The target is a carrier domain-containing protein from Mycobacteriales.

Target sequence: MNPAEFHELVVDETSLAIAVDDLKTPLDELPGWDSVYMLKLITAIEQRTGKPVSVSALLDARSLDDVRQAVAA

Starting minibinder sequence: SNRKEEVKALFEKFRKLAKEIEEHPEEVSEEDLEELIEIRDELIEKANIEDLSQRQIVALGLLYILIRRLEEKFQ

This is the structural model for those sequences.
Amino acid sequence: MNPAEFHELVVDETSLAIAVDDLKTPLDELPGWDSVYMLKLITAIEQRTGKPVSVSALLDARSLDDVRQAVAA
Amino acid sequence: SNRKEEVKALFEKFRKLAKEIEEHPEEVSEEDLEELIEIRDELIEKANIEDLSQRQIVALGLLYILIRRLEEKFQ
């Protein structure tokens, strides 16, 4: 999933007011980010892709771009 | 303080096990599932949810997800 497609998924699921460049912002610094959004994103990603998301990659994720890359794996 | 260190160690144990499971899926066994369940049960007993960081909350959710995946595989 490329960055533009992933950004659209994130906005659709969370309603966050973020730009594509915000995908690289550390989650600790992302305005409006809540850990519950991670769980919603995992569910939505698996539903849309039909593939499991890597748990080990998500444990290491520090940005939404890290989450996007965990989906691509 | 000791309890917080035990919780950190449990999350680190989970992190290592999750990596091993995903890097070697052909070697995954019911013992791995039992180990994940033990980590979950110890976290439930020892962790204070109000003290968990955002990363630890996510890790706890991922632990439940991985347990479910393995339960579907073996049970």
């Amino acid at each position: 999933m490329n960055p533009a497609e992933f950004h659209e998924l994130v906005v659709d699921e969370t309603s966050l007011a973020i730009a594509v460049d915000d995908l690289k912002t550390p989650l600790d610094e992302l305005p409006g980010w809540d850990s519950v959004y991670m769980l919603k994103l995992i569910t939505a990603i698996e539903q849309r892709t039909g593939k499991p998301v890597s748990v080990s990659a998500l444990l290491d994720a520090r940005s939404l771009d890290d989450v996007r890359q965990a989906v691509a794996a | 303080s000791n309890r917080k260190e035990e919780v950190k160690a449990l999350f680190e144990k989970f992190r290592k096990l999750a990596k091993e499971i995903e890097e070697h899926p052909e070697e995954v066994s019911e013992e791995d599932l039992e180990e994940l369940i033990e980590i979950r049960d110890e976290l439930i007993e020892k962790a204070n949810i109000e003290d968990l960081s955002q990363r630890q909350i996510v890790a706890l959710g991922l632990l439940y997800i991985l347990i479910r995946r393995l339960e579907e595989k073996f049970q």

All structures here are computed, and every verdict on binding is a prediction drawn from a modelled interface, not a measurement.

## Round 1: position 58

Val58, in the binder's third helix, rests against target Ser35 and Met38. What does p.Val58Thr do?

Predicted affinity rises, and this design becomes the running best. Thr58 keeps the Met38 contact, while target Ser35 now meets binder Ile57 and forms a backbone hydrogen bond with binder Gln54. A similarly sized but more polar residue may suit the neighbourhood of that serine.

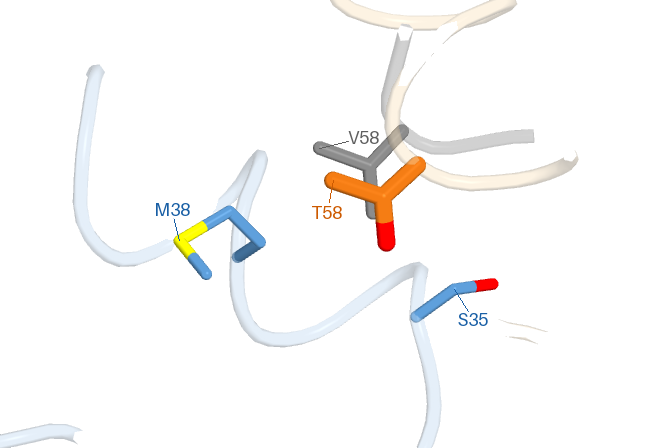
The p.Val58Thr site with target Ser35 and Met38, showing the old side chain in gray, the new in orange and target residues in blue. Here and below, any dashes link polar atoms that lie close in one sampled model; the discussion ignores those that don't recur across predictions.

## Round 2: positions 66 and 69

In helix 3, binder Leu66 grazes target Val55, while binder Arg69 forms a salt bridge with target Glu46, touches Pro52 and hydrogen-bonds to the Val53 backbone. How do p.Leu66Ile and p.Arg69Phe fare together?

The pair is predicted to weaken binding greatly, and no reliable bound arrangement emerges. Phenylalanine cannot replace arginine's polar bonds, a plausible cause, although the two mutations are not separated.

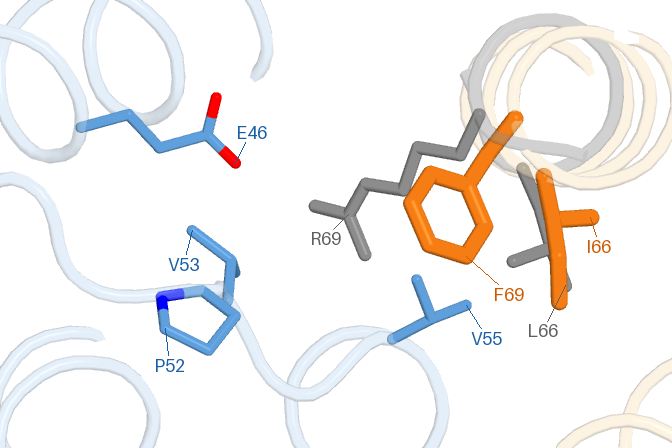
Mutations p.Leu66Ile and p.Arg69Phe with target Glu46, Pro52, Val53 and Val55.

## Round 3: position 66

Binder Leu66 has only that light contact with target Val55. What follows from p.Leu66Arg?

The design is predicted to bind more weakly and is set aside. Arg66 pairs with target Glu46 and hydrogen-bonds to the Val53 backbone, but binder Phe14 leaves target Leu59, and binder Glu22 loses contacts with target Val55 and Ser56. These losses along helix 1 may outweigh the gains in this setting.

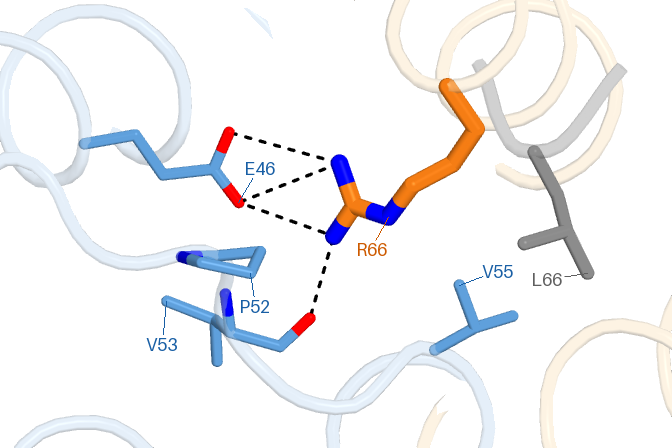
The p.Leu66Arg site with target Glu46, Pro52, Val53 and Val55.

## Round 4: positions 15 and 34

Binder Arg15, in helix 1, lies against target Leu59; binder Glu34, in helix 2, has no lasting target contact. What about p.Arg15Lys with p.Glu34Ala?

Predicted affinity is about the same, so the running best stands. Lys15 keeps the Leu59 contact and forms a salt bridge with target Asp60, while Ala34 stays unengaged. Lysine probably serves because it too is long and positive.

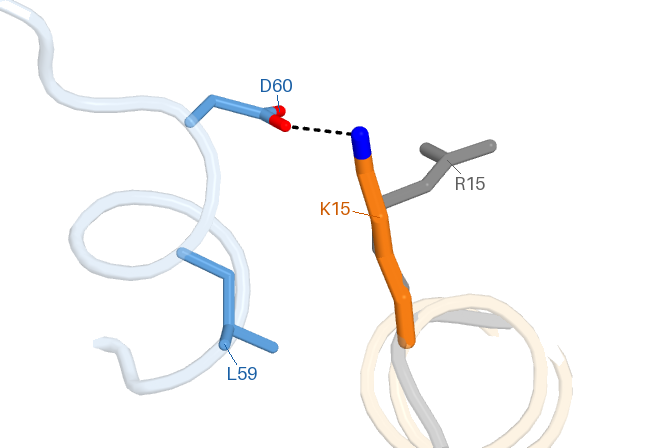
Mutation p.Arg15Lys beside target Leu59 and Asp60.

## Round 5: position 65

Binder Ile65, in helix 3, leans on target Ile42. How does p.Ile65Tyr affect binding?

Predicted affinity falls. Tyr65 touches target Ile42, Glu46, Val53 and Val55, hydrogen-bonding to Glu46 and the Val53 backbone. However, binder Arg69 loses its salt bridge to Glu46, so the tyrosine may displace something more valuable than it adds.

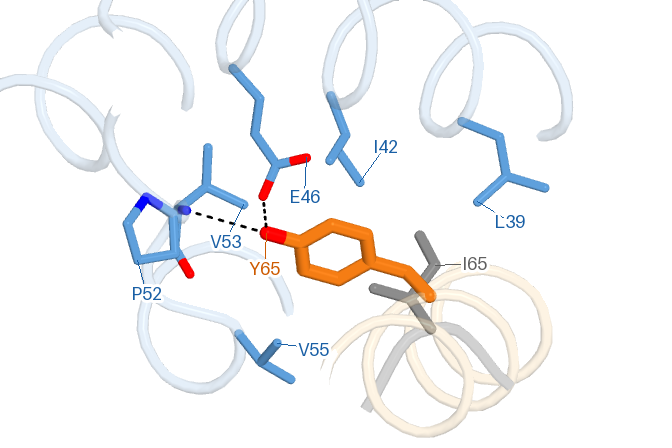
Mutation p.Ile65Tyr among target Ile42, Glu46, Val53 and Val55.

## Round 6: positions 22 and 65

Binder Glu22, in helix 1, hydrogen-bonds to target Ser54 and the backbone of Val55 and Ser56. Binder Ile65 still meets target Ile42. What happens with p.Glu22Met and p.Ile65Trp?

Together they are predicted to be very harmful, and the binder cannot be placed with confidence. Losing the carboxylate's hydrogen bonds, adding a bulky ring, or both could be responsible.

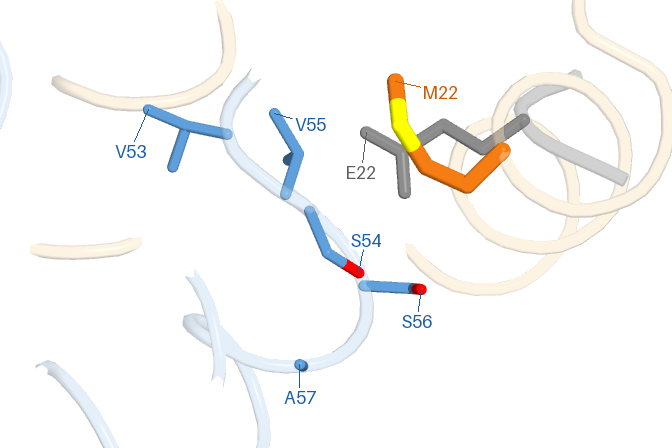
The p.Glu22Met site with target residues Val53 through Ala57.

## Round 7: position 37

Binder Ile37, in helix 2, has no consistent partner on the target. Does p.Ile37Arg matter?

It is predicted to be harmless but brings no clear gain and is not kept. Arg37 finds no partner either, presumably because it lies away from the interface.

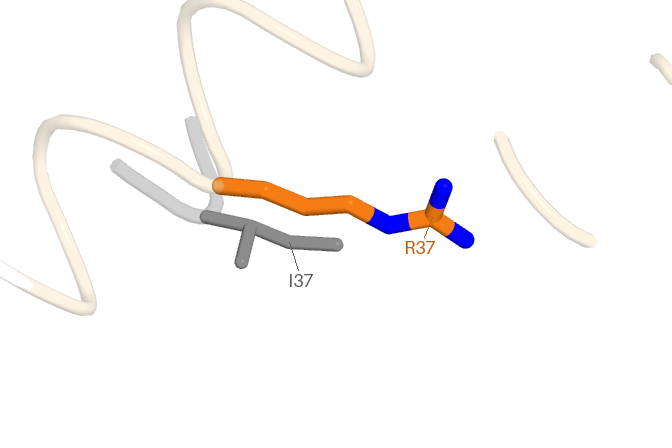
Mutation p.Ile37Arg, with no target residue near enough to draw.

## Round 8: position 59

Binder Ala59, in helix 3, just brushes target Leu59. What is the effect of p.Ala59Leu?

The design is predicted to bind much more weakly. The new leucine does contact target Leu59, but binder Phe14 loses target Val55, and binder Gln54 loses its bond to the target Ser35 backbone. The extra bulk probably disturbs a close fit.

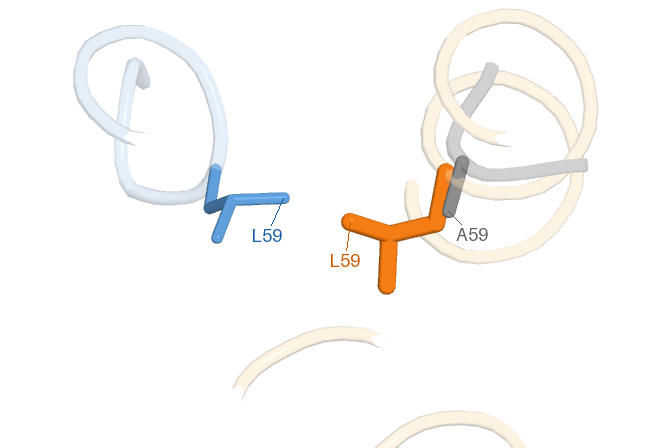
Mutation p.Ala59Leu next to target Leu59.

## Round 9: position 18

Binder Ala18, in helix 1, lightly touches target Val55, Ser56 and Leu59. How does p.Ala18Gln fare?

Predicted affinity falls sharply. Gln18 presses against the same residues, while binder Phe14 loses target Val55. A longer, polar side chain may crowd this largely hydrophobic patch and bury an amide without a bonding partner.

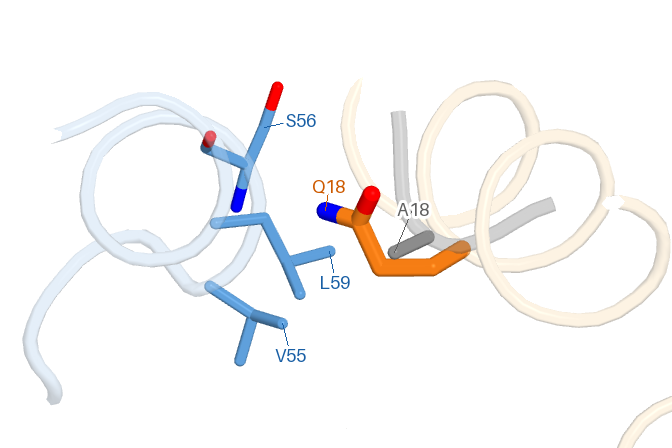
The p.Ala18Gln site with target Val55, Ser56 and Leu59.

## Round 10: position 65

With binder Ile65 resting on target Ile42, what does p.Ile65Val do?

Predicted binding hardly changes, and isoleucine stays. Val65 only skims target Val55, and binder Phe14 slips off that same residue. The contact between position 65 and target Ile42 appears dispensable.

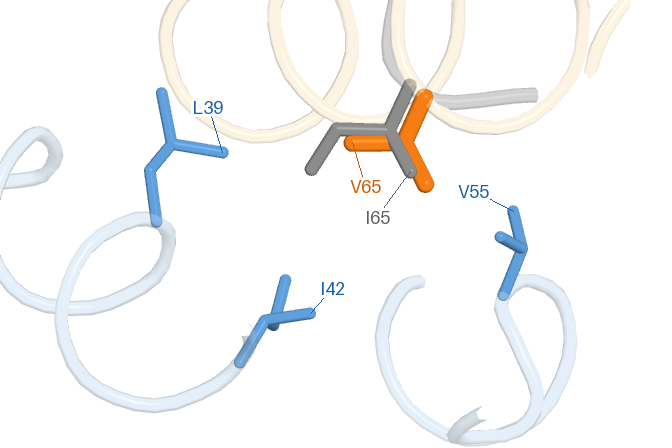
Mutation p.Ile65Val with target Leu39, Ile42 and Val55.

## Round 11: position 57

Binder Ile57, in helix 3, sits against target Ser35. What comes of p.Ile57Leu?

The mutation is predicted to be helpful and joins Thr58 in the running best. Leu57 scarcely reaches Ser35, and binder Arg55 loses a hydrogen bond to the target Ala61 backbone, so the contacts do not explain the gain. Leucine's greater preference for helices might contribute.

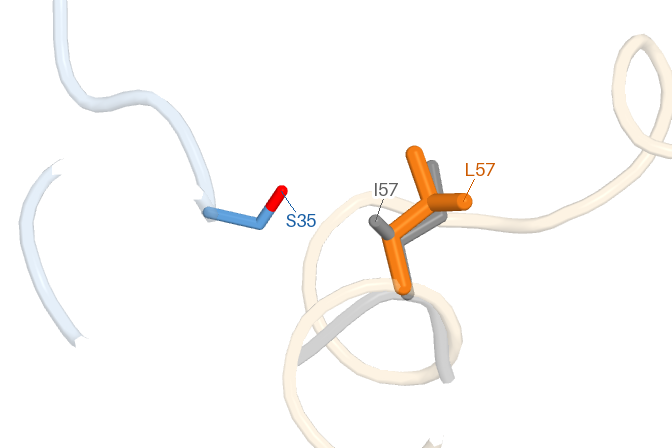
Mutation p.Ile57Leu beside target Ser35.

## Round 12: position 22

Binder Glu22 lies along target Ser54, Val55 and Ser56, hydrogen-bonding to Ser54 and the backbone of the other two. What does p.Glu22Leu do?

It is predicted to weaken binding severely, leaving no trustworthy model of the complex. Like methionine in round 6, leucine cannot reproduce the carboxylate's bonds. Here the mutation stands alone, which suggests that this polar anchor matters.

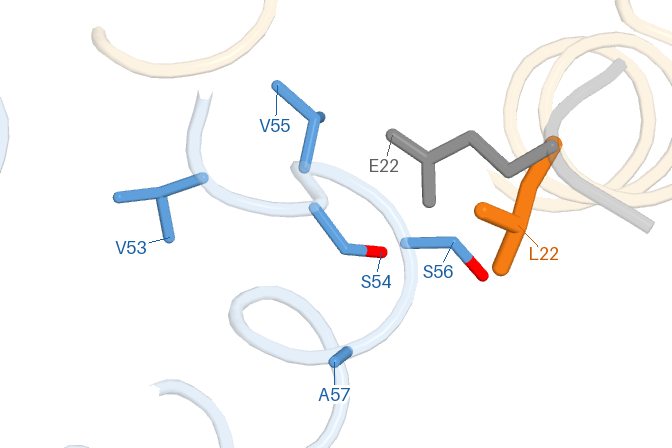
The p.Glu22Leu site with target residues Val53 through Ala57.

## Round 13: position 8

Binder Lys8, in helix 1, makes no sustained contact with the target. How does p.Lys8Ala turn out?

Predicted affinity holds roughly level, and the running best is unchanged. Ala8 is also unengaged, as expected for a position outside the interface. Binder Phe14 loses target Val55 at little apparent cost.

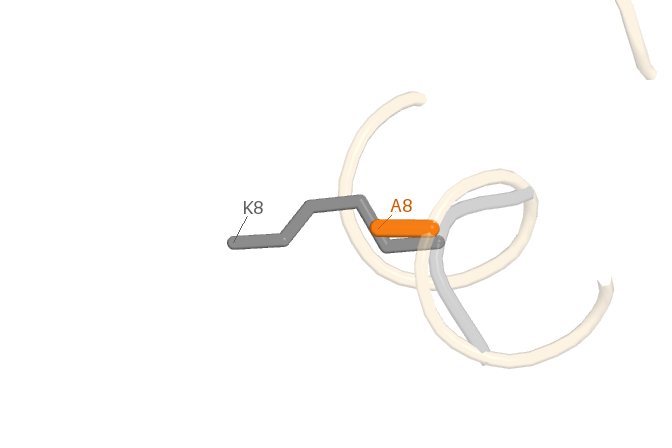
Mutation p.Lys8Ala, with no target residue close enough to show.

## Round 14: positions 16 and 66

Binder Lys16, in helix 1, has no stable target contact, and binder Leu66 now rests on target Val55. What results from p.Lys16Ala with p.Leu66Arg?

The design is predicted to bind more tightly, and both mutations enter the running best. Ala16 stays off the target, while Arg66 bonds to target Glu46 and the Val53 backbone. Binder Phe14 and Glu22 again lose contacts, but this time binder Arg15 gains hydrogen bonds to target Ser56, which may compensate. The reversal from round 3 could reflect Ala16, the Leu57 acquired since, or both.

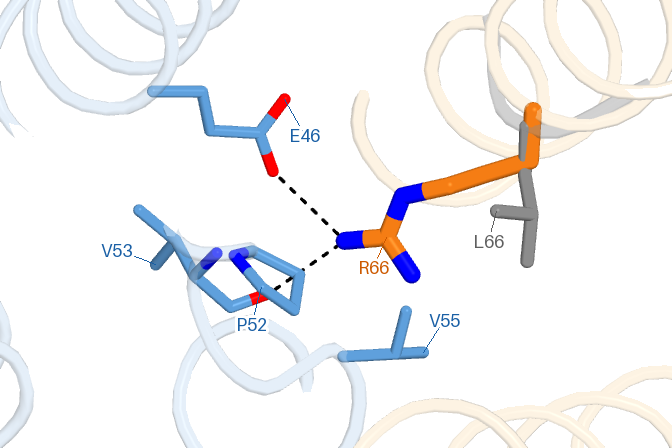
Mutation p.Leu66Arg with target Glu46, Pro52, Val53 and Val55, the old binder overlaid on the new pose.

## Round 15: position 15

Binder Arg15 now hydrogen-bonds to target Ser56, touches Leu59 and forms a salt bridge with Asp60. What about p.Arg15Leu?

Predicted affinity falls steeply. Leu15 retains only the Leu59 contact, although binder Arg55 takes up a salt bridge with target Asp60. Since lysine was tolerated in round 4, position 15 probably needs positive charge as well as a hydrocarbon stem.

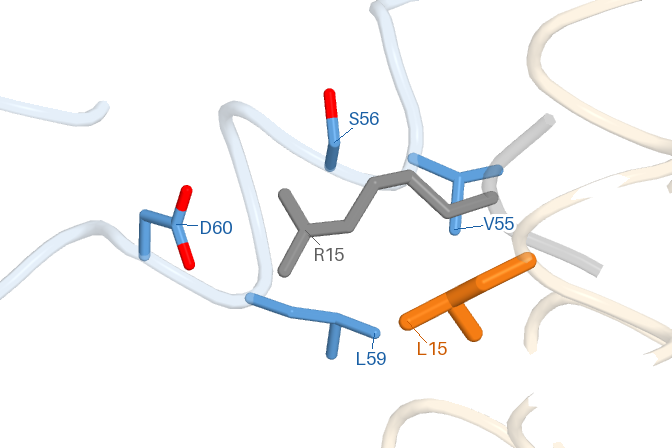
Mutation p.Arg15Leu with target Val55, Ser56, Leu59 and Asp60.

## Round 16: positions 14 and 54

Binder Phe14 contacts target Val55. Binder Gln54, in helix 3, touches target Asp34 and bonds to the Ser35 backbone. How do p.Phe14Met and p.Gln54Arg fare?

The combination is predicted to be highly harmful. Met14 hardly reaches Val55, and Arg54 bonds instead to the backbone of target Leu27 and Trp33. Reduced hydrophobic packing or the redirected hydrogen bonding could be the cause; their effects cannot be separated here.

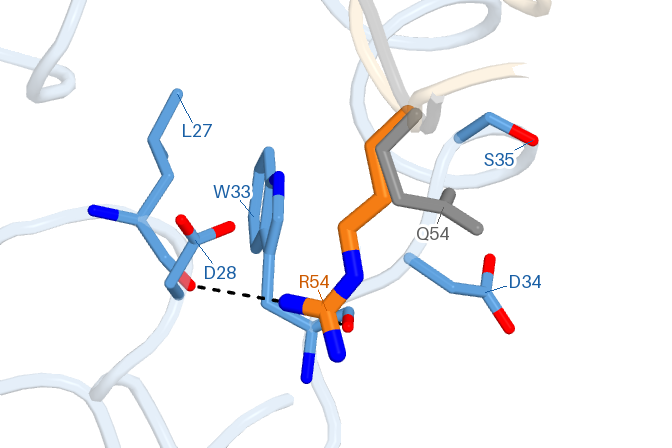
The p.Gln54Arg site with target Leu27, Trp33, Asp34 and Ser35.

## Round 17: positions 65 and 66

Binder Ile65 now grazes target Leu39 and Thr43, while binder Arg66 holds target Glu46 and the Val53 backbone. What follows from p.Ile65Met with p.Arg66His?

The design is predicted to bind far more weakly. The binder shifts, with Met65 on target Ile42 and His66 on target Val55, and binder Arg15 lets go of target Ser56. Shorter, mostly neutral histidine may be a poor substitute for arginine, though methionine could share the blame.

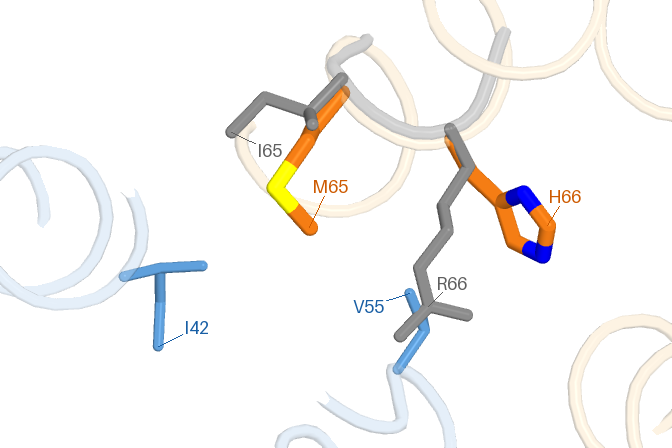
Mutations p.Ile65Met and p.Arg66His with target Ile42 and Val55, the old binder overlaid on the new pose.

## What the predictions favor

The overall best design comes from round 14 and carries p.Lys16Ala, p.Ile57Leu, p.Val58Thr and p.Leu66Arg. Its interface is modelled with confidence, and it is predicted to bind much more tightly than the starting design.

Final sequence: SNRKEEVKALFEKFRALAKEIEEHPEEVSEEDLEELIEIRDELIEKANIEDLSQRQLTALGLLYIRIRRLEEKFQ

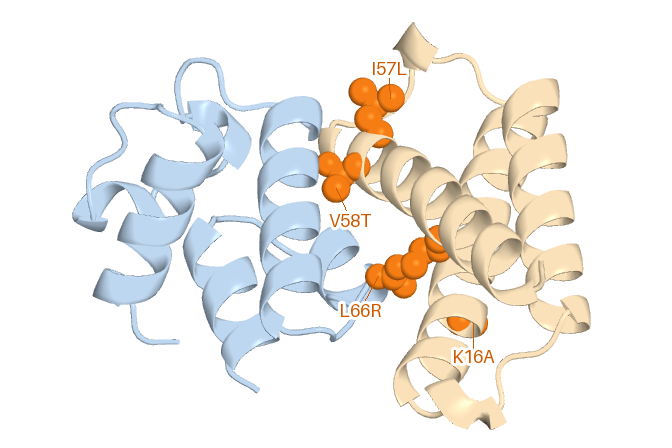
The final complex, with the target in pale blue, the binder in pale orange and side chains that differ from the start as orange spheres.

The predictions favor a close hydrophobic fit around target Val55 and Leu59, supplied by binder Phe14 and Leu62 together with small alanines at 18 and 59. Nearby in the binder, threonine is preferred to valine at 58, facing target Met38 and Leu39, and leucine to isoleucine at 57.

Polar anchors surround this patch. Binder position 22 favors glutamate against the target's Ser54 to Ser56 stretch, and position 15 a long, positive side chain near target Ser56 and Asp60. Binder Arg66 and Arg69 pair with target Glu46, although Arg66 is favored only in the design that also has Ala16 and Leu57. Binder Gln54 and Arg55 bond to the target backbone at Ser35 and Ala61.

Binder positions 8, 34 and 37 tolerate the mutations tried. The predictions argue against bulk at 18 or 59, hydrophobic replacements at 15 or 22, and large aromatic rings at 65. Added contacts are no guarantee of a predicted gain, especially when existing anchors are lost in exchange.